# Side-chain edits in a minibinder for a HalOD1 domain protein

The target is a HalOD1 output domain-containing protein from the Haloarculaceae, a family of salt-loving archaea. Its site combines helices, loops and a strand running from D85 to A90, with nonpolar side chains lying among charged ones.

Target sequence: MEHPKTLATSAEFVESVSPLEFDTESESFRATYHSGHDSTSLAVIAVVATALDREPQNLTPLQSVIEVDALDILMGSSTGPSNCDRISFAYHGFELTVTNEGVIKATSSRE

Starting binder, 65 residues: MSKTRSRRDRYKEYLEEQKRAPTTPPRTKITVEAPNIEELARDALRKAEENGVPAEAVLSLLANS

Co-folded model of the target and the binder:
């Protein structure tokens, strides 16, 4: 059986999402993406899907926890820089933080 | 048209279908940090209009913050 992780899964979904790094001290996953190239919502989903090793369609729908179009408007830029420094929300057992510098962090919210 | 679909194409279709489902506003708090929330809201509403996104989507997200 071939290893399912031999492909750059995040690159297949979202071209600009970096490889996911895990910081054991903070127990968080971290990646970067290019908000001018890829939508924030797709980048969030790619991070969470990769962190959980699941297909995106098997995740809790992102629209059920945050307005996806609004997230993309606030953090993405189709006509200018984002005036939003950071958005944080709970999703699929993580506390997600997205910054205007293109950083996505997913911290386990399980205590 | 090719019938071969990438995982990205399948997921984009799935995401569009999610947007059509009726939803109850989430009870999870959304934290929005910005130097000027009023300016952020004005700019976000302008961008939403330009992209055909309902103003209600933007207002709903900000109201949960």
């Amino acid at each position: 059986m071939e290893h399912p992780k031999t492909l750059a899964t995040s690159a297949e979904f979202v071209e600009s999402v970096s490889p996911l790094e895990f910081d054991t001290e903070s127990e968080s996953f971290r990646a970067t993406y290019h908000s001018g190239h890829d939508s924030t919502s797709l980048a969030v989903i790619a991070v969470v899907a990769t962190a959980l090793d699941r297909e995106p369609q098997n995740l809790t729908p992102l629209q059920s926890v945050i307005e996806v179009d609004a997230l993309d408007i606030l953090m993405g830029s189709s006509t200018g820089p984002s005036n939003c420094d950071r958005i944080s929300f709970a999703y699929h057992g993580f506390e997600l933080t997205v910054t205007n510098e293109g950083v996505i962090k997913a911290t386990s919210s399980r205590e | 048209m090719s019938k071969t679909r990438s995982r990205r194409d399948r997921y984009k279709e799935y995401l569009e279908e999610q947007k059509r489902a009726p939803t109850t506003p989430p009870r999870t708090k959304i934290t929005v940090e910005a130097p000027n929330i009023e300016e952020l809201a004005r700019d976000a509403l302008r961008k939403a209009e330009e992209n055909g996104v309902p103003a209600e989507a933007v207002l709903s997200l900000l109201a949960n913050s």

All structures and binding outcomes here are predictions, with no experimental measurements behind them. Each mutant is built from the running best and compared with it, beginning with the starting binder.

## The first helix and the strand pairing

Changing R to P at position 8 together with A to K at position 48 is expected to weaken binding greatly. In the binder's first helix, R8 rests against target F13, whereas proline makes no lasting contact. Position 48, in the second helix, only grazes target I73 with either residue, and elsewhere the binder loses contacts with target I73 and L71. Proline lacks a backbone NH and may disturb the helix, but the lysine could also be responsible.

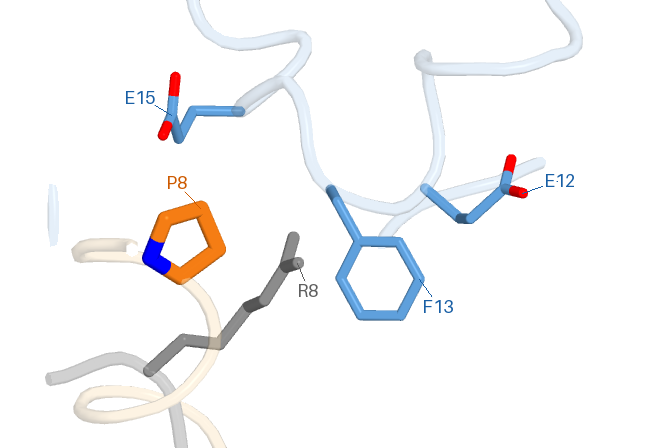
R to P at position 8 near target E12, F13 and E15, with the old side chain gray, the new one orange and target residues blue. The close-ups each come from a single predicted structure, whose polar contacts are dashed; the text follows the consensus of the predictions, so the two can differ.

The mutant with R to V at position 8 and N to S at position 51 is predicted to bind about as well as the running best. Valine keeps the contact with target F13, suggesting that a nonpolar group suffices there. In the second helix, serine gives up the contact N51 makes with target I73, while binder V53 picks one up.

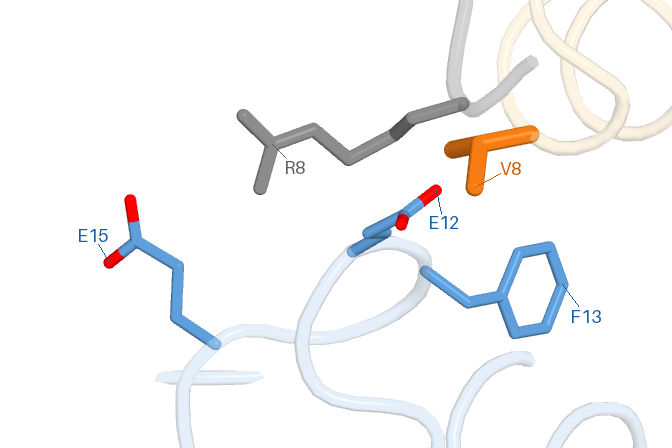
R to V at position 8, beside target E12, F13 and E15.

Given R to M at position 7 and E to L at position 33, the mutant is expected to match the running best. Binder R7 only brushes target E12, while methionine lies against target P56. In the binder's strand, leucine forfeits the salt bridge from E33 to target R86 but keeps the backbone hydrogen bonds to target D85 and R86. Strand pairing uses main-chain atoms, which may explain the tolerance.

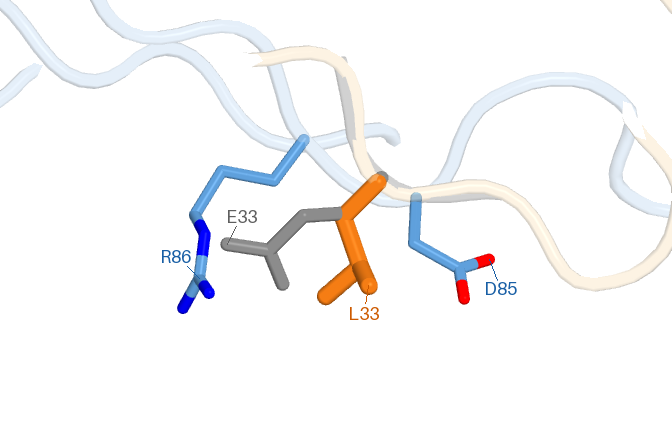
E to L at position 33, with target D85 and R86.

Combining L to I at position 15 with I to V at position 30 is predicted to leave binding essentially unchanged. In the first helix, the isoleucine loses the contact L15 has with target L42. In the binder's loop, the shorter valine still reaches target I66, so this nonpolar contact survives the loss of a carbon.

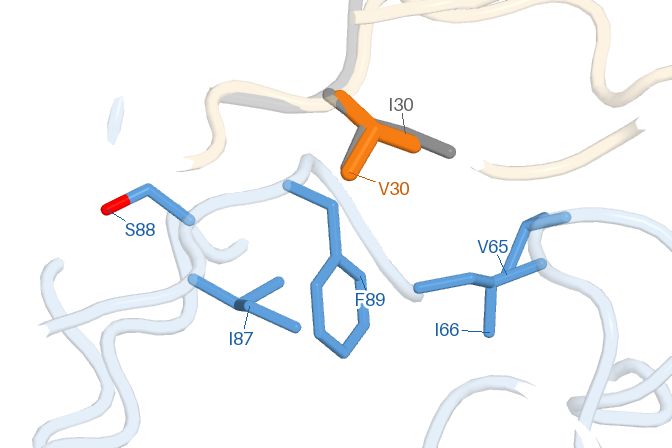
I to V at position 30, among target V65, I66, I87, S88 and F89.

It would seem that R to K at position 7 leaves predicted affinity where it was. The binder trades a glancing contact with target E12 for equally faint ones with target F13 and E55. The charge is conserved, and neither side chain is firmly engaged in this design.

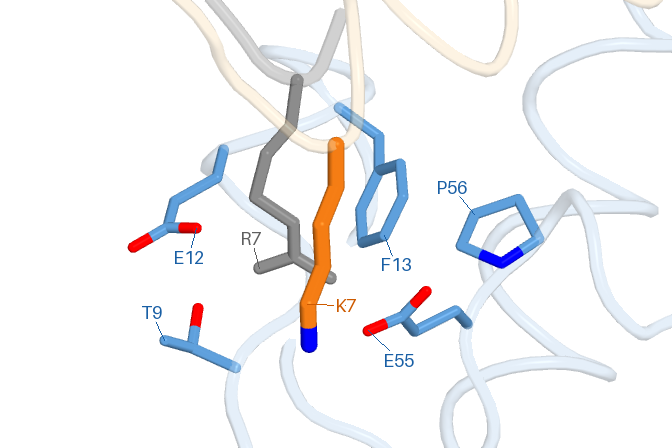
R to K at position 7, near target E12, F13, E55 and P56.

## The strand and the helical contacts

Changing V to I at position 32 is expected to leave binding much as it is. This strand residue goes from skimming target C84, R86 and I87 to sitting against I87, which binder I30 now meets as well. Isoleucine suits a strand and a nonpolar neighbour, yet the added contact brings no evident benefit.

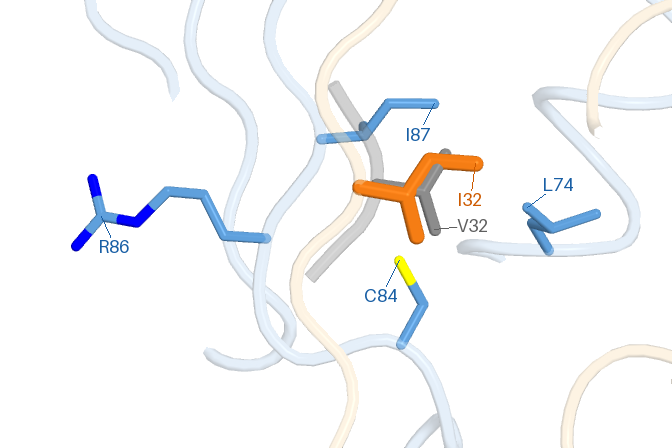
V to I at position 32, with target L74, C84, R86 and I87.

Against the running best, the mutant with K to A at position 12 and N to H at position 51 is judged equivalent in predicted binding. Alanine removes a marginal contact between the binder's first helix and target L42. Histidine lies against target I73 as asparagine does, so little changes at the interface.

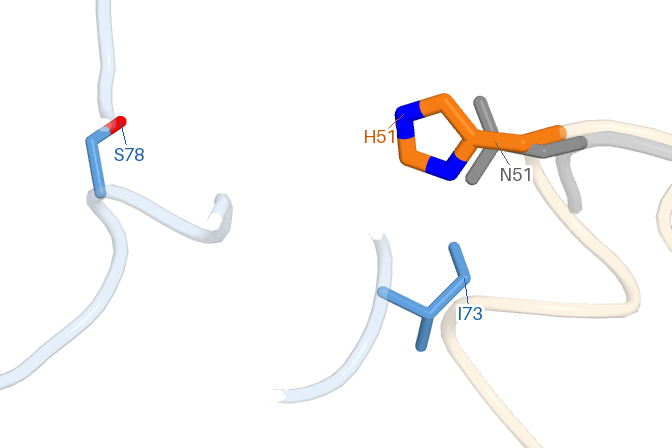
N to H at position 51, beside target I73 and S78.

With E to T at position 39 and A to L at position 44, both in the second helix, the mutant is expected to equal the running best. Threonine drops a faint contact with target N83, and leucine turns alanine's light touch on target I73 and L74 into real packing. Binder I30 and V32 also reach target I87, but binder K47 leaves I73. These gains and losses may offset one another.

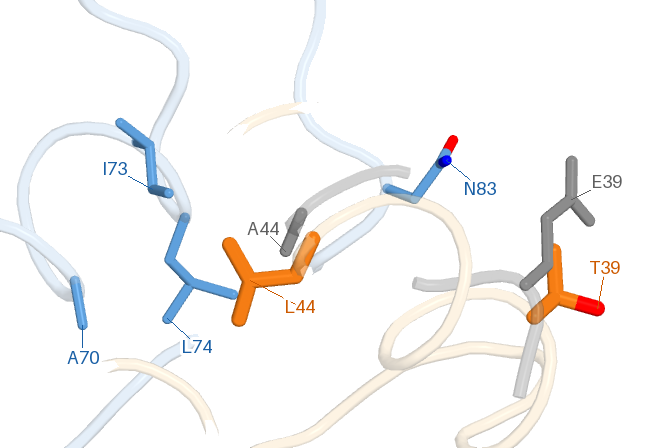
A to L at position 44 and E to T at position 39, with target A70, I73, L74 and N83.

The pairing of Y to S at position 14 and N to Y at position 51 is predicted to make little difference to binding. In the first helix, tyrosine rests on target Q57, which serine scarcely reaches. The new tyrosine at 51 keeps the contact with target I73, joined by binder V53. Position 51 thus appears to accept side chains of very different sizes.

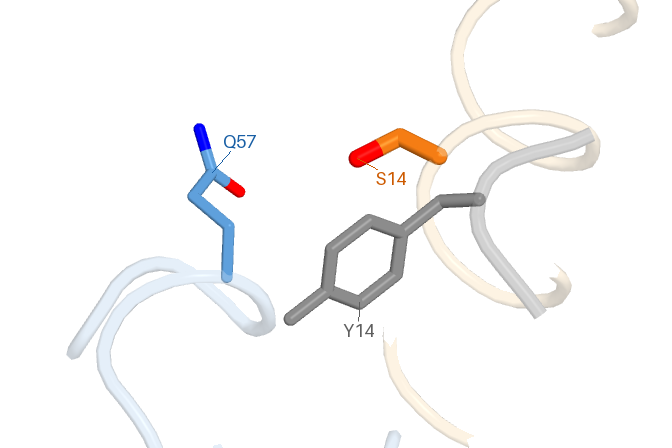
Y to S at position 14 beside target Q57, with the old binder laid onto the new pose.

## The first helix, the loop and the third helix

It would seem that Y to I at position 11 with P to K at position 26 leaves predicted affinity higher. Binder Y11 lies against target F13 and P56, whereas isoleucine settles among target L42, I45, A46 and P56, a nonpolar patch suited to a compact aliphatic group. In the loop, proline contacts only target V65. Lysine extends along target V65, I66 and E67, hydrogen bonds to the backbone of Q63 and forms a salt bridge with E67.

The binder's first helix gains further contacts: R7 hydrogen bonds to target T50, R8 meets target D38, and R10 pairs with target E12. Either edit, or both, could account for the outcome. Both are carried forward in the new running best.

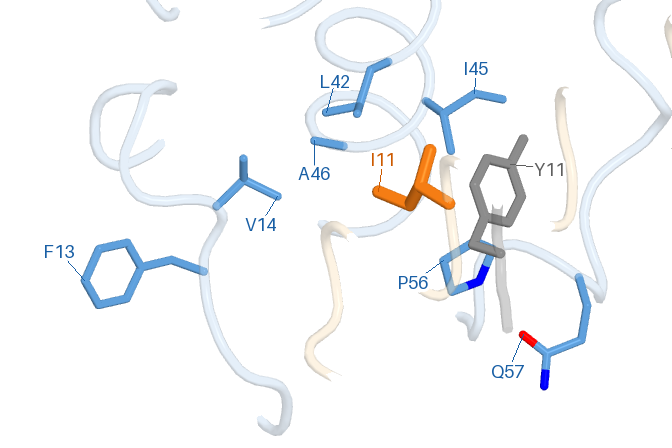
Y to I at position 11, among target F13, L42, I45, A46 and P56.

Changing V to I at position 32 on this background, along with A to S at position 57, is expected to leave binding as it stands. Binder positions 30 and 32 again gain contact with target I87. In the third helix, serine sits against target E67 just as alanine does, while binder L61 loses touch with target L74. Once more, extra packing at I87 comes without a predicted gain.

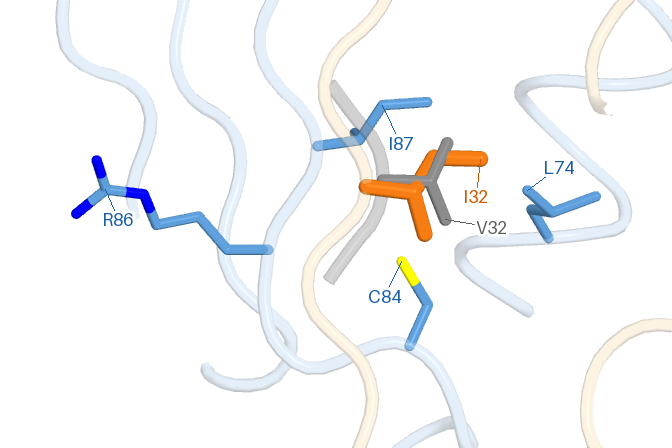
V to I at position 32 in the updated binder, with target L74, C84, R86 and I87.

The mutant with I to M at position 30 and A to V at position 48 is judged far worse than the running best in predicted binding. Methionine keeps target I66 and adds I87 and F89, while valine loses alanine's slight contact with target I73. Elsewhere, binder K26 loses its salt bridge to target E67, L61 parts from target I66, and L15 from target V68. The longer methionine may displace its neighbours, or the branched valine may fit poorly in the second helix. Both mutants that enlarge A48 are predicted to suffer badly, though neither isolates it.

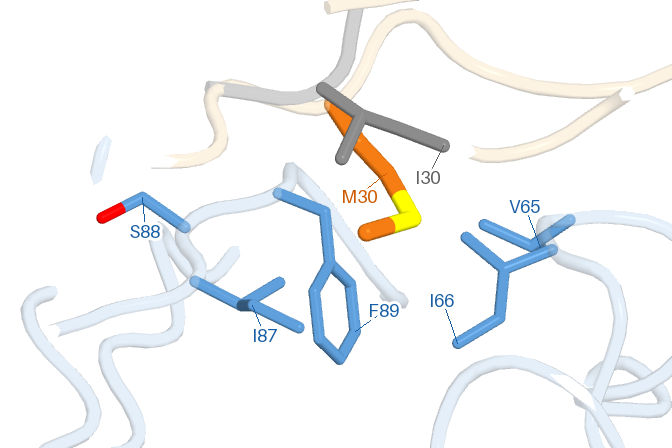
I to M at position 30, among target V65, I66, I87, S88 and F89.

Given R to M at position 10 and L to K at position 61, the mutant is expected to fall far short of the running best. Methionine cannot keep the salt bridges from binder R10 to target E12 and E55, and only grazes target Q57. In the third helix, L61 nestles among target I66, A70, L71 and L74, whereas lysine contacts just I66 and E67. Binder R7 and K26 also lose hydrogen bonds. Removing a complementary charge and putting a charge at a nonpolar patch are both plausible causes.

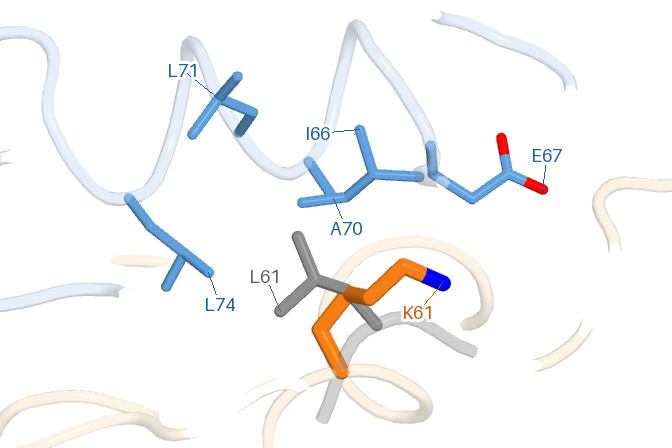
L to K at position 61, with target I66, E67, A70, L71 and L74.

## Side chains of the first and second helices

On its own, L to H at position 40 is predicted to weaken binding. From the second helix, leucine contacts target L74, N83 and C84, and histidine retains L74 and C84 but loses N83. New contacts from binder R7, A44 and V53 do not make up the difference. A flat, polar ring probably fits this largely nonpolar spot less well than leucine.

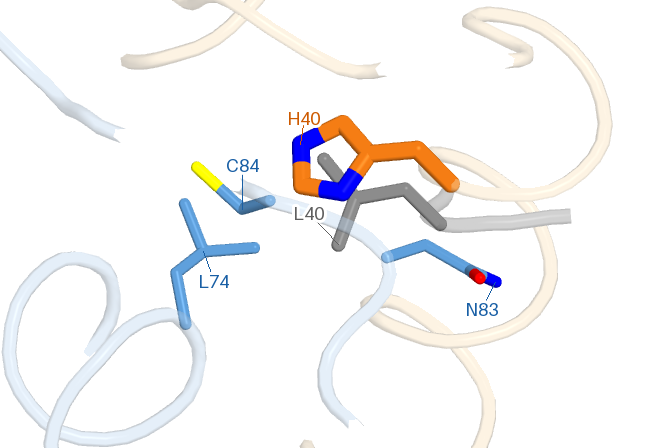
L to H at position 40, with target L74, N83 and C84.

It would seem that Y to V at position 14 raises predicted affinity. Binder Y14 by now lies against target P56 and Q57 and hydrogen bonds to the backbone of target L59. Valine keeps the packing but lacks that bond, and binder L15, Q18 and K19 each shed some contact. The contacts do not explain the gain. A compact nonpolar group may let the helix seat more comfortably, whereas the earlier serine hardly reached the target. The edit is carried forward.

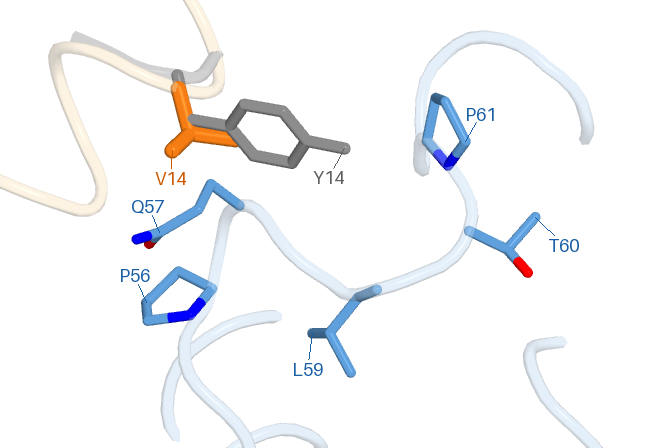
Y to V at position 14, near target P56, Q57, L59, T60 and P61.

Changing K to L at position 47 is expected to leave binding about the same. Leucine preserves the second helix's contact with target I73 but cannot make lysine's hydrogen bond to the backbone of target P81. That bond appears dispensable, and the running best keeps K47.

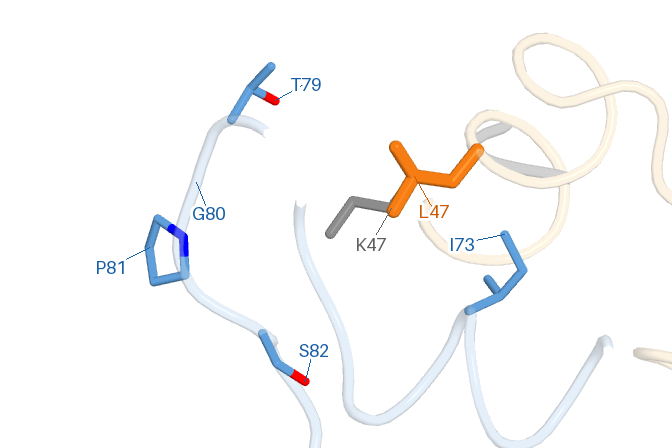
K to L at position 47, with target I73, T79, G80, P81 and S82.

## The interface as a whole

The best design carries Y to I at position 11, Y to V at position 14 and P to K at position 26. It is predicted to bind better than the starting binder, and its interface is modelled with confidence.

Final binder: MSKTRSRRDRIKEVLEEQKRAPTTPKRTKITVEAPNIEELARDALRKAEENGVPAEAVLSLLANS

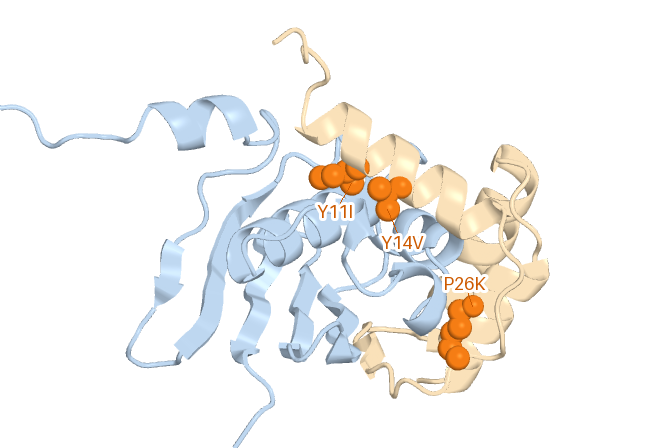
The final complex, with the target pale blue, the binder pale orange and side chains that differ from the start shown as orange spheres.

The predictions favor aliphatic side chains on the target's nonpolar patches: binder I11 against target L42, I45, A46 and P56, binder V14 against target P56 and Q57, binder L40 against target L74 and C84, and binder L61 against target I66, A70, L71 and L74. Around these, they favor positive charges facing acidic residues, with binder K26 at target E67 and binder R10 at target E12 and E55. Only positions 14 and 40 in this set are tested by single edits, so the others are less certain.

Binder positions 31 and 33 pair with the target's strand through the backbone, while side chains at 32, 33, 47 and 51 tolerate the changes tried. The predictions argue against histidine at 40 and, on the evidence of paired edits, against proline at 8, methionine at 10 or 30, lysine at 61 and enlarging A48. Added contact is favored only where it fits without disturbing the rest of the interface.